Antibody Fv replacements against a TrfB domain protein

The target is a TrfB transcriptional repressor protein domain-containing protein from Gammaproteobacteria.

Target sequence: MNVHPQSFAKAVRAVKPSQEIKDRAYQVLVEGTPTLDVFQRDAPNAEKEYRVLVDLFKHAVAPTEQPMFTQLQLVSITTEFRFIKYWVFMALSLVLVDGYTMSQVGRLLGMSRQQVNIGVTKAKEKALFLGILEDAPDLETITVQIPKAIAKQVKDYEHEFASAAVKEGAQKRPVFAVLNNDDADRVEKFIDELQSIRQADG

Starting Fv, with the heavy and light chains each numbered sequentially: VH: EVQLVQSGAEVKKPGESLKISCKGSGYDFTKSVIGWVRQMPGKGLEWMGFIIPRSGYTNYAPSFQGQVTISADKSISTAYLQWSSLKASDTAMYYCARIDLKSTSNALDSWGQGTLVTVSS VL: DIQMTQSPSSLSASVGDRVTITCRASQSIRNQLAWYQQKPGKAPKLLIYAASSLQSGVPSRFSGSGSGTDFTLTISSLQPEDFATYYCQQNYGLPFTFGQGTKVEIK

Structure prediction before any mutation:
């Protein structure tokens, strides 16, 4: 991340960080030092320090994309997550509420673009389920019934199945999931393969 | 026709507890947010915080954190605002209001009629 | 917190007058600004959302404009039922915050 020193100085005047955090943020934002070399995520004050870093970034760098959700909508979406790390929530807010690119946010928070995208996709899935998002052309909802014998494998992909519920037993149950197109294709291909095995065993 | 109907006016003494209610109808209560707004006598509107009834998640404005409790019973489409120990300074009109999560505006698009709480010795 | 400063705090006007009320945010709130009308003894009523969008059932003499930090509510021709207190509210960042209100009175 190569923020211009004048943009950084303006951000410092607005945010008024401590000198320690200012010096560390300068390394990340101006000098391009990897964030995890300078800011640890697991330290007791880490979340507070990351918030200051994010505030400095937001004052120094304008977003280039359109916001998808309001802050309240994002809060509502993320209450549907079982657990969310604070840096993942910050990433979602920067991308979906503020309109920064996934690459910028990944670099800022020490996450890969793919890690950011996983969170963004899950948020869109929950938004569709909640009725907040009505048109999600990169997502497809499918309903399948699966045998108990493969239910554990389906559950192991729980991050790819937004509201899927798979119960054990002799009975088959509907599974509702919101998947991106690639994952939907994989699931459908897998189901077709299982059905083919059953017919062949006749 | 969205409606929010609040419980009736209350006259209390300092130190007493109180729980007031806000019942929603005409919409899916679990797909909205209920906010609470205080108006002290002769004063303006103050945002207190909100609840997401579906999840039970609450958020409070800093000056109200630890001062009140917001809750909901989604089975009867009702949100609550409660005090464990009222103070004279809690004398005010209290409104509930709805935010439709499908809207990107976050506006308080439907309001309850208000509950007047009077706390005096 | 995002502070909202409303101006004027009160004004006197006659029926038929054009009335303008302003609201300034302490930081950019994009278009996340609502206007409410409150008559004595009544709950507030939403007039304008998203800075400029008119709520259903609100007369077209009400309009909102602005983005970023500076916003305006305009009543093009004041009617007798418009004498009330008007509040702006930012709903961009938590906690949401209201302006202090503008009382519109009969001259």
């Amino acid at each position: 991340m190569n923020v211009h020193p004048q943009s950084f100085a303006k951000a410092v005047r607005a945010v008024k960080p401590s000198q320690e955090i200012k010096d560390r943020a300068y390394q990340v934002l101006v000098e391009g030092t990897p964030t995890l070399d300078v800011f640890q995520r697991d330290a007791p004050n880490a979340e507070k320090e990351y918030r200051v870093l994010v505030d400095l970034f937001k004052h120094a760098v304008a977003p280039t994309e359109q916001p998808m959700f309001t802050q309240l909508q994002l809060v509502s979406i993320t209450t549907e997550f079982r657990f969310i790390k604070y840096w993942v929530f910050m990433a979602l807010s920067l991308v979906l509420v503020d309109g920064y690119t996934m690459s910028q946010v990944g670099r800022l928070l020490g996450m890969s673009r793919q890690q950011v995208n996983i969170g963004v996709t899950k948020a869109k899935e929950k938004a569709l389920f909640l009725g907040i998002l009505e048109d999600a052309p990169d997502l497809e909802t499918i309903t399948v019934q699966i045998p108990k014998a493969i239910a554990k494998q389906v559950k192991d992909y729980e991050h790819e199945f937004a509201s899927a519920a798979v119960k054990e037993g002799a009975q088959k149950r509907p599974v509702f999931a919101v998947l991106n197109n690639d994952d939907a294709d994989r699931v459908e291909k897998f189901i077709d393969e299982l059905q083919s095995i059953r017919q062949a065993d006749g | 026709e969205v409606q929010l109907v609040q419980s009736g006016a209350e006259v209390k003494k300092p130190g007493e507890s109180l729980k007031i209610s806000c019942k929603g109808s005409g919409y899916d209560f679990t797909k909205s947010v209920i906010g609470w707004v205080r108006q002290m006598p002769g004063k303006g509107l103050e945002w207190m915080g909100f609840i997401i009834p579906r999840s039970g998640y609450t958020n409070y404005a800093p000056s109200f954190q630890g001062q009140v409790t917001i809750s909901a019973d989604k089975s009867i489409s009702t949100a609550y605002l409660q005090w464990s120990s009222l103070k004279a300074s809690d004398t005010a009109m209290y409104y509930c209001a709805r935010i439709d999560l499908k809207s990107t505006s976050n506006a308080l698009d439907s309001w309850g009629q208000g509950t007047l709480v009077t706390v005096s010795s | 917190d995002i502070q909202m400063t409303q101006s004027p705090s009160s004004l006197s006007a006659s029926v038929g007058d054009r009335v303008t009320i302003t609201c300034r945010a302490s930081q950019s709130i994009r278009n996340q600004l609502a206007w409410y009308q409150q008559k004595p003894g009544k709950a507030p009523k939403l007039l304008i959302y998203a800075a400029s969008s008119l709520q259903s059932g609100v007369p077209s003499r009400f309009s909102g404009s602005g983005s970023g930090t500076d916003f305006t509510l305009t009543i093009s021709s004041l009617q007798p039922e418009d004498f009330a207190t008007y509040y702006c509210q930012q709903n961009y960042g938590l906690p949401f915050t209201f302006g202090q209100g503008t009382k519109v009175e009969i001259k």

Nothing here was measured: the structures and outcomes alike are computed predictions.

Mutant 1. Light F96W enlarges a CDR-L3 ring that rests on target Leu72. The mutant is expected to be a weaker binder than the starting design, which remains the incumbent. Tryptophan still meets Leu72, so the contacts leave the loss unexplained.

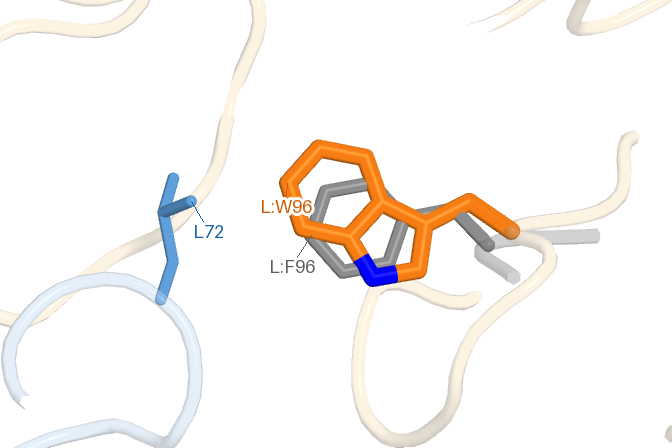
Light F96W beside target Leu72, with the old side chain gray, the new one orange and the target blue. In every panel, a dashed line is a polar contact in that particular model; the text goes by what most predictions agree on, which may be fewer bonds.

Mutant 2. Heavy R54Y + Y57L alters CDR-H2, where Arg54 forms a salt bridge with target Glu80 and lies against Phe129 and Leu130, while Tyr57 covers target Val75 and Thr79. A weaker binder is expected. Heavy Tyr54 hydrogen-bonds to the backbone of target Ser76 and touches Thr79 and Leu130; heavy Leu57 reaches only Thr79. Losing either the charge pair or the cover over Val75 could be responsible.

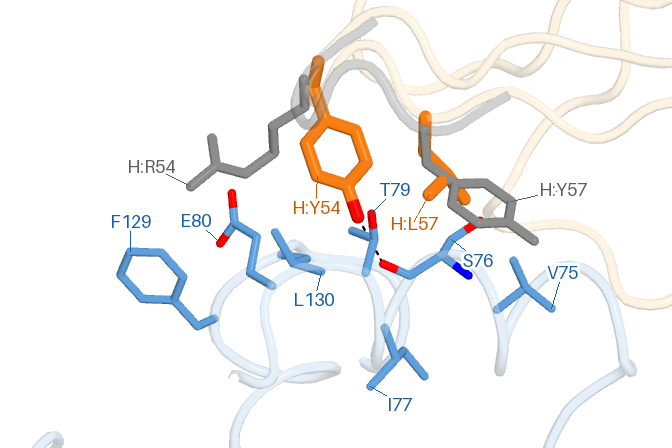
Heavy R54Y + Y57L with target Val75, Ser76, Thr79, Glu80, Phe129 and Leu130.

Mutant 3. In heavy T104D + light R30G, the threonine being replaced grazes target Thr70 and Gln73, and the arginine hydrogen-bonds to the target backbone at Val97 and Asp98. This pair is expected to give a weaker binder. Heavy Asp104 stays peripheral, whereas light Gly30 makes no lasting contact, so the lost backbone bonds are the likelier cause.

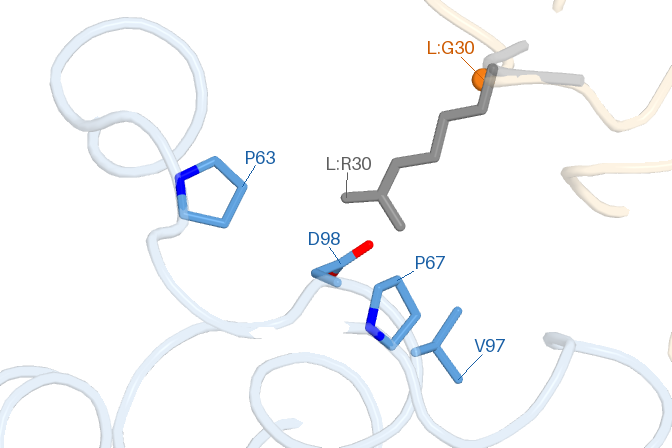
Light R30G with target Pro63, Pro67, Val97 and Asp98.

Mutant 4. Heavy S103T adds a methyl group to a CDR-H3 residue whose backbone hydrogen-bonds to target Gln73. Predicted binding is about the same, and the incumbent stays. The bond survives, probably because it needs no particular side chain. Heavy Leu101 and Thr104 gain packing on target Leu72 and Thr70, respectively, while heavy Arg54 leaves target Phe129.

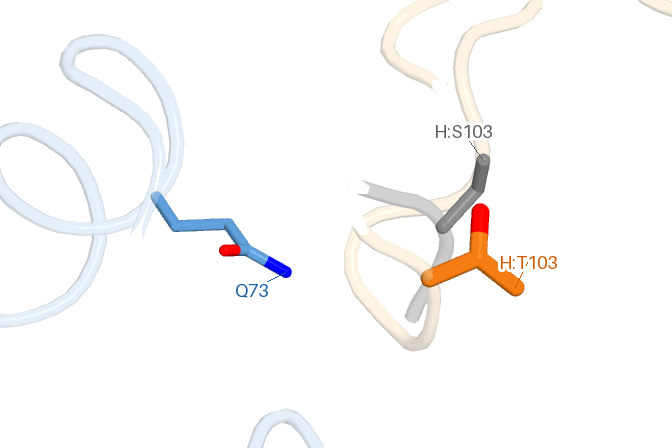
Heavy S103T beside target Gln73.

Mutant 5. Light N91D puts a charge at a CDR-L3 position with no persistent target contact. The result is expected to be a stronger binder and becomes the incumbent. Light Asp91 does not engage the target either, so the contacts offer no explanation; the effect may be indirect.

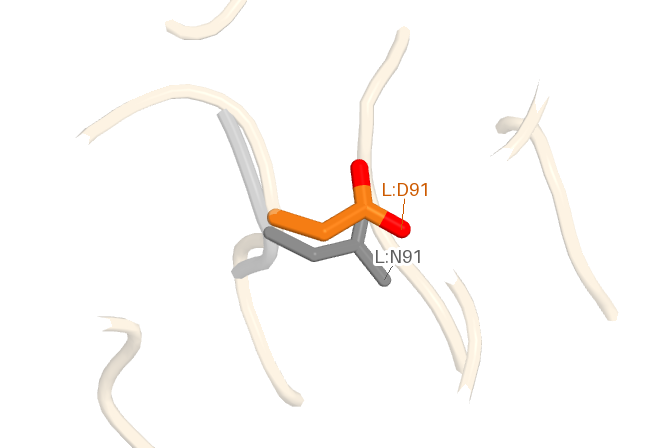
Light N91D, with no target residue near enough to draw.

Mutant 6. Heavy N106L + light G93A replaces an asparagine that hydrogen-bonds to target Thr70 and sits against Thr70 and Leu72, and a glycine that brushes target Gln71. The expectation is a weaker binder. Heavy Leu106 touches target Thr70 and Gln73 without the hydrogen bond, and heavy Leu101 loses its backbone bond to Gln73. Light Ala93 remains marginal. The polar losses seem to outweigh new contacts from heavy Lys31 and Lys102 to target Phe129 and Gly131.

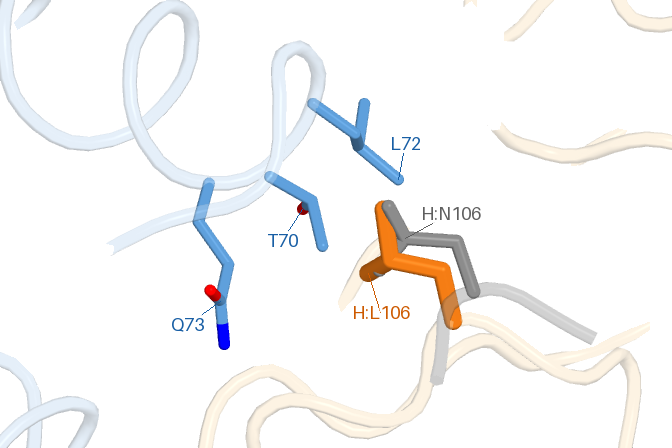
Heavy N106L with target Thr70, Leu72 and Gln73.

Mutant 7. Heavy F50L + I99E changes two side chains that press on target Leu72. It is expected to be a weaker binder than the incumbent. Heavy Leu50 keeps the contact, but heavy Glu99 hardly reaches it. A carboxylate probably suits this hydrophobic spot poorly, although the smaller residue at heavy 50 may also contribute.

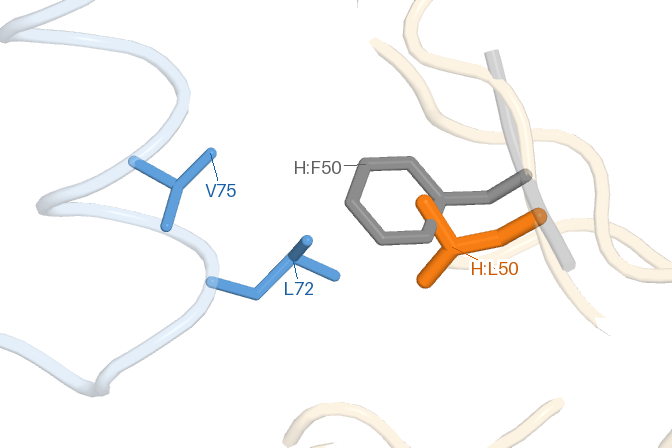
Heavy F50L with target Leu72 and Val75.

Mutant 8. Light Q32R lengthens a CDR-L1 side chain that only skims target Thr70, and makes it positive. The prediction is a weaker binder. Light Arg32 settles against Thr70 and light Tyr92 gains a hydrogen bond to target Asp98, but light Arg30 loses its bond to the backbone of target Val97. That loss, or a charge without a suitable partner, may be the cost.

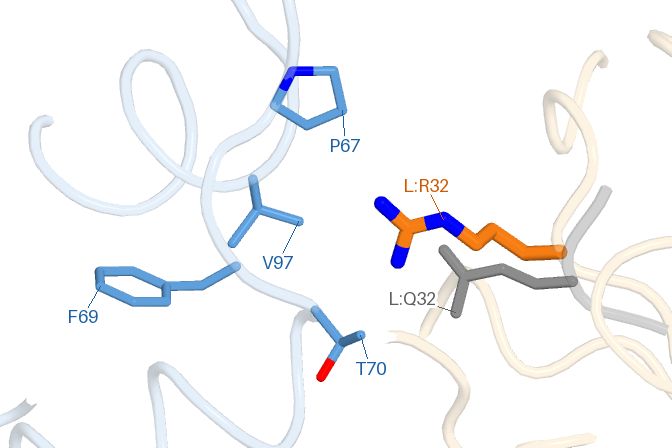
Light Q32R with target Pro67, Phe69, Thr70 and Val97.

Mutant 9. Heavy N106L + light L94S removes the asparagine at target Thr70 and Leu72, along with a leucine that packs against target Gln71 and bonds to it through its own backbone. A far weaker binder is expected. The complex cannot be modelled with confidence, so no new contacts can be assigned. Disturbing two neighbouring holds on target residues 70 to 72 may be too much.

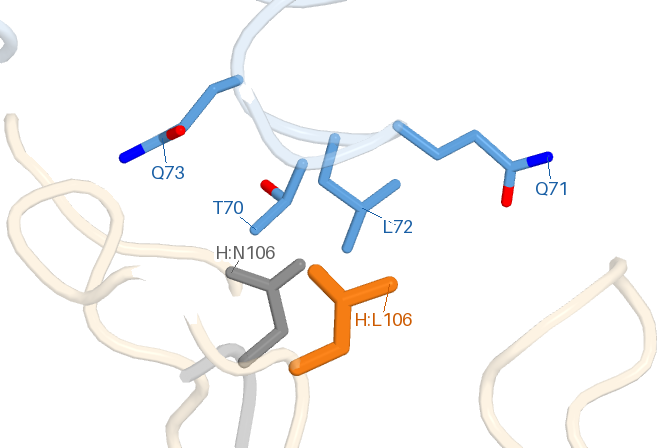
Heavy N106L with target Thr70, Gln71, Leu72 and Gln73.

Mutant 10. Heavy K31Y + R54D exchanges a lysine at the fringe of target Phe129 and Leu130, and the arginine that lies on both and pairs with target Glu80. This mutant is expected to be a weaker binder. Heavy Tyr31 gains packing on Leu130, but heavy Asp54 puts a negative charge near Glu80, and heavy Ser55 loses its hydrogen bond to target Thr79. Repulsion in place of a salt bridge is the likely problem.

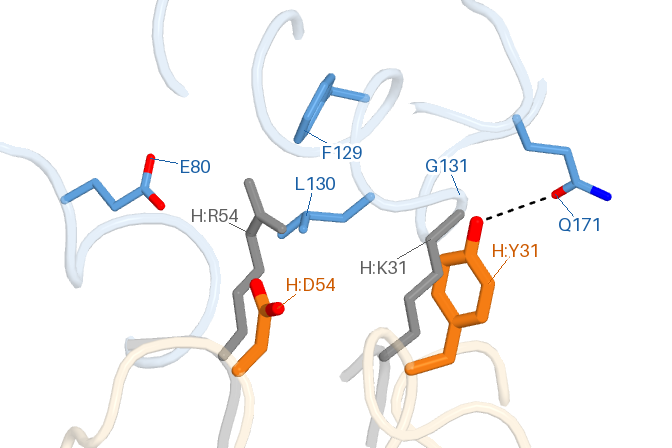
Heavy K31Y + R54D with target Glu80, Phe129, Leu130, Gly131 and Gln171.

Mutant 11. Heavy V33W + light Q32R replaces a valine resting on target Leu72 and the glutamine at the edge of target Thr70. Together they are expected to make a far weaker binder. Heavy Trp33 touches Leu72 and hydrogen-bonds to target Ser76, and light Arg32 meets Thr70. However, heavy Arg54, Ser55 and Leu101 lose contacts with target Phe129, Thr79 and Ser76, respectively. Light Q32R alone costs less, suggesting that the bulky indole displaces its neighbours.

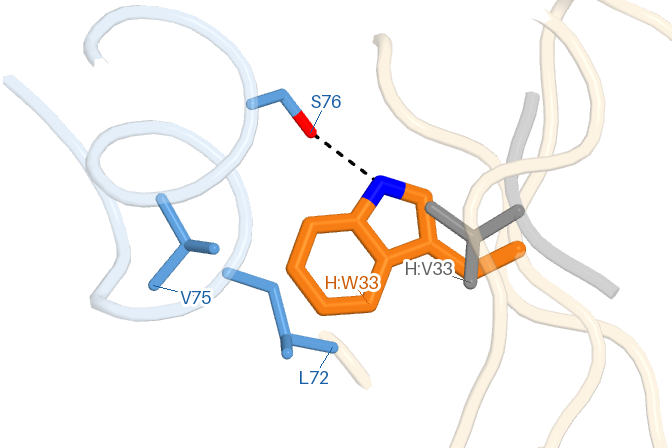
Heavy V33W with target Leu72, Val75 and Ser76.

Mutant 12. Heavy N106L + light G93D changes the asparagine bonded to target Thr70 and the glycine beside target Gln71. It is expected to be a weaker binder. Light Asp93 gains a hydrogen bond to Gln71, as does heavy Lys31 to the backbone of target Phe129. Heavy Leu106 merely leans on target Thr70 and Gln73, and heavy Ser103 loses its bond to Gln73. Every mutant carrying Leu106 has fallen behind, which suggests a need for polarity there.

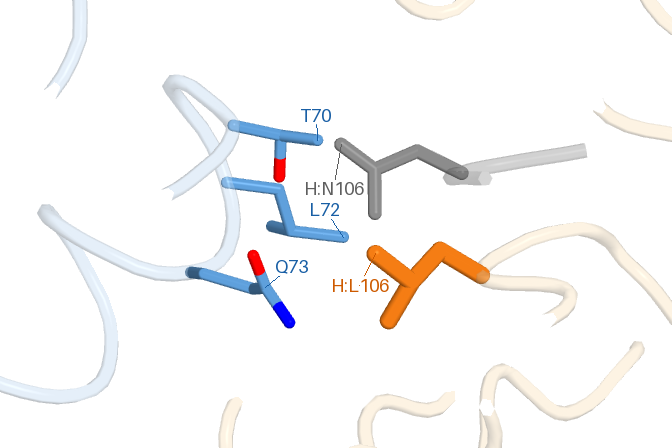
Heavy N106L beside target Thr70, Leu72 and Gln73.

Mutant 13. Heavy N106D + light Q32R puts opposite charges in place of the asparagine on target Thr70 and Leu72 and the glutamine skimming Thr70. A stronger binder is expected, and both replacements join the incumbent. Heavy Asp106 keeps the old contacts and adds hydrogen bonds to the target backbone at Gln71 and Leu72, while light Arg32 bonds to the backbone of target Phe69. Among other shifts, light Tyr92 gains target Asp98 and light Arg30 releases target Val97. A carboxylate suits the exposed backbone amides at the start of a helix, and it may also balance the arginine, which is unfavorable alone. The aspartate's own share is not isolated.

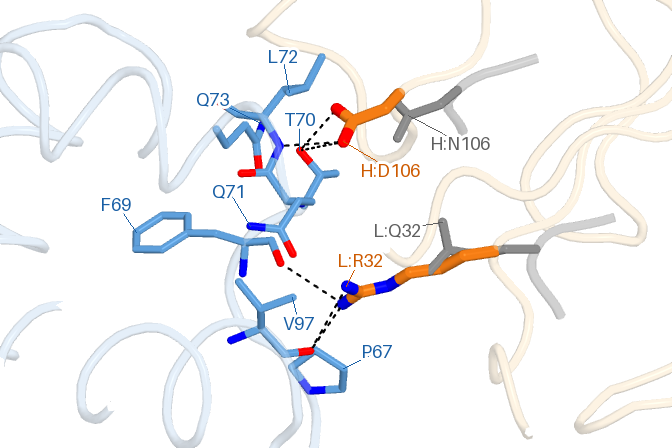
Heavy N106D + light Q32R with target Phe69, Thr70, Gln71, Leu72 and their neighbours.

Mutant 14. Heavy S55A + T104P replaces a serine hydrogen-bonded to target Thr79 and a threonine in glancing contact with target Thr70. This is expected to be a stronger binder and takes over as the incumbent. Heavy Ala55 now packs against Thr79, and heavy Arg54 gains hydrogen bonds to target Thr79 and to the side chain and backbone of Ser76. Heavy Pro104 stays peripheral. Alanine may free Thr79 for the arginine and proline may stiffen CDR-H3, but their effects cannot be separated.

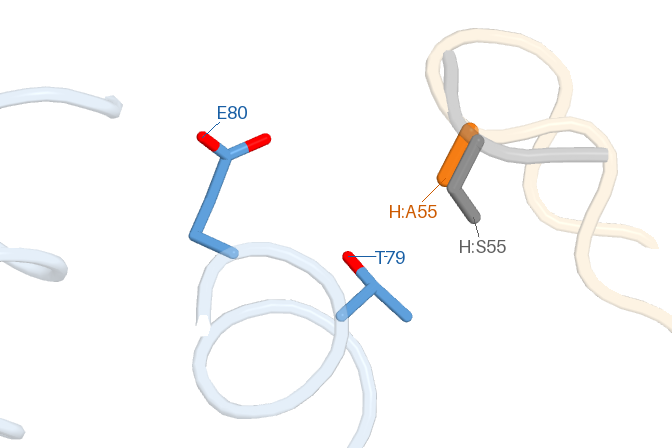
Heavy S55A with target Thr79 and Glu80.

Mutant 15. Light R32I + F96V changes the arginine, which in this incumbent only brushes target Pro67, Phe69, Thr70, Gln71 and Val97, and the ring on target Leu72. The expected result is a far weaker binder. Neither new residue holds a target contact. Heavy Val33 and Ile99 also lose Leu72, and heavy Asp106 loses its bond to the Gln71 backbone, so the pocket around Leu72 appears to loosen.

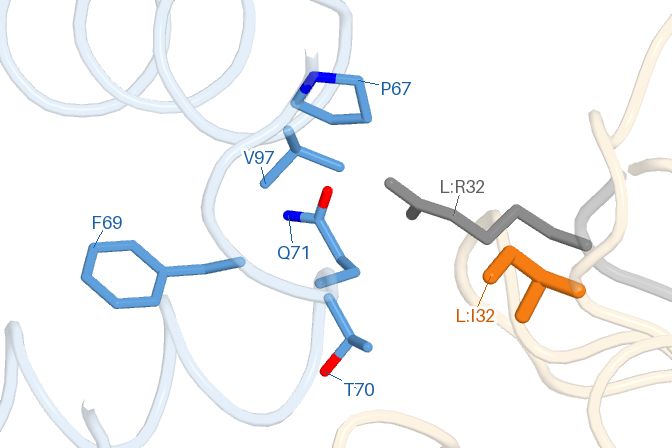
Light R32I with target Pro67, Phe69, Thr70, Gln71 and Val97.

Mutant 16. Heavy R54Y + S103T replaces the arginine that now engages target Ser76, Thr79, Glu80 and Leu130, and the serine whose backbone bonds to target Gln73. The mutant is expected to be a weaker binder. Heavy Tyr54 retains Ser76 and Leu130 but gives up the Glu80 salt bridge and the Thr79 bond. Heavy Thr103 keeps its backbone bond and was neutral earlier, so losing the arginine is the probable cause.

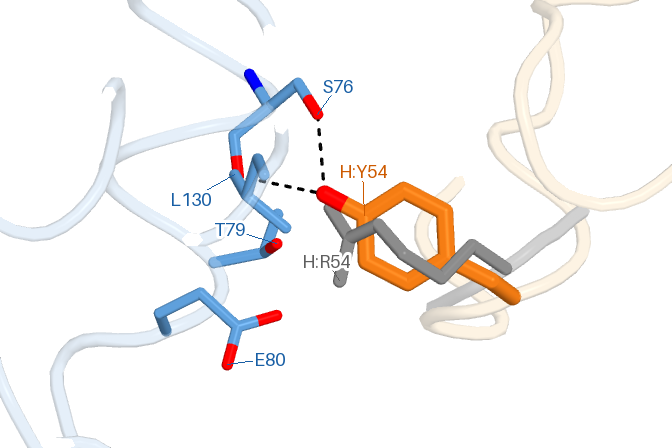
Heavy R54Y with target Ser76, Thr79, Glu80 and Leu130.

The best design is mutant 14, carrying heavy S55A + T104P + N106D and light Q32R + N91D. Its interface is confidently modelled, and it is expected to be a far stronger binder than the starting Fv.

Final sequence: VH: EVQLVQSGAEVKKPGESLKISCKGSGYDFTKSVIGWVRQMPGKGLEWMGFIIPRAGYTNYAPSFQGQVTISADKSISTAYLQWSSLKASDTAMYYCARIDLKSPSDALDSWGQGTLVTVSS VL: DIQMTQSPSSLSASVGDRVTITCRASQSIRNRLAWYQQKPGKAPKLLIYAASSLQSGVPSRFSGSGSGTDFTLTISSLQPEDFATYYCQQDYGLPFTFGQGTKVEIK

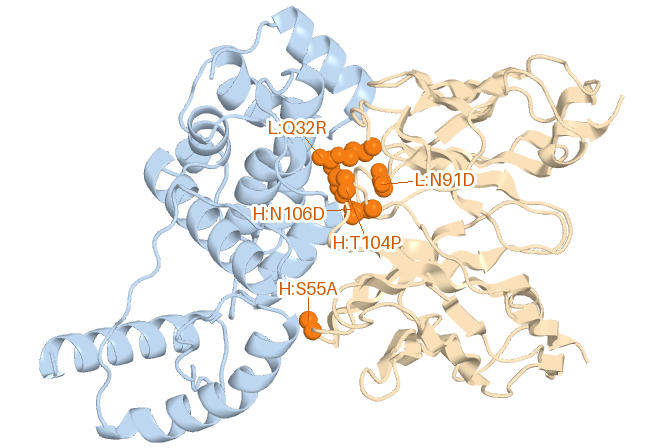
The final complex, with the target pale blue, the binder pale orange and the side chains that differ from the start as orange spheres.

The predictions favor a hydrophobic pocket around target Leu72, built from heavy Val33, Phe50, Ile99 and Leu101 and light Leu94 and Phe96. Beside it, heavy 106 appears to need a small hydrogen-bond acceptor for target residues 70 to 72, best an aspartate accompanied by light Arg32. Farther along the helix, heavy Ile52, Ala55 and Tyr57 cover target Val75, Ser76 and Thr79, and an arginine at heavy 54 pairs with target Glu80. Light Arg30 and Tyr92 hold target Asp98, while CDR-H3 meets target Gln73 through its backbone, accepting serine or threonine at heavy 103. Light Asp91 is favored despite lacking a contact, as is heavy Pro104 together with Ala55.

The predictions argue against tryptophan at light 96 or heavy 33, and against light Arg32 on its own. On the less certain evidence of paired replacements, they also disfavor shrinking or charging the pocket's hydrophobic lining, putting leucine at heavy 106, and giving up the arginine at heavy 54 or light 30.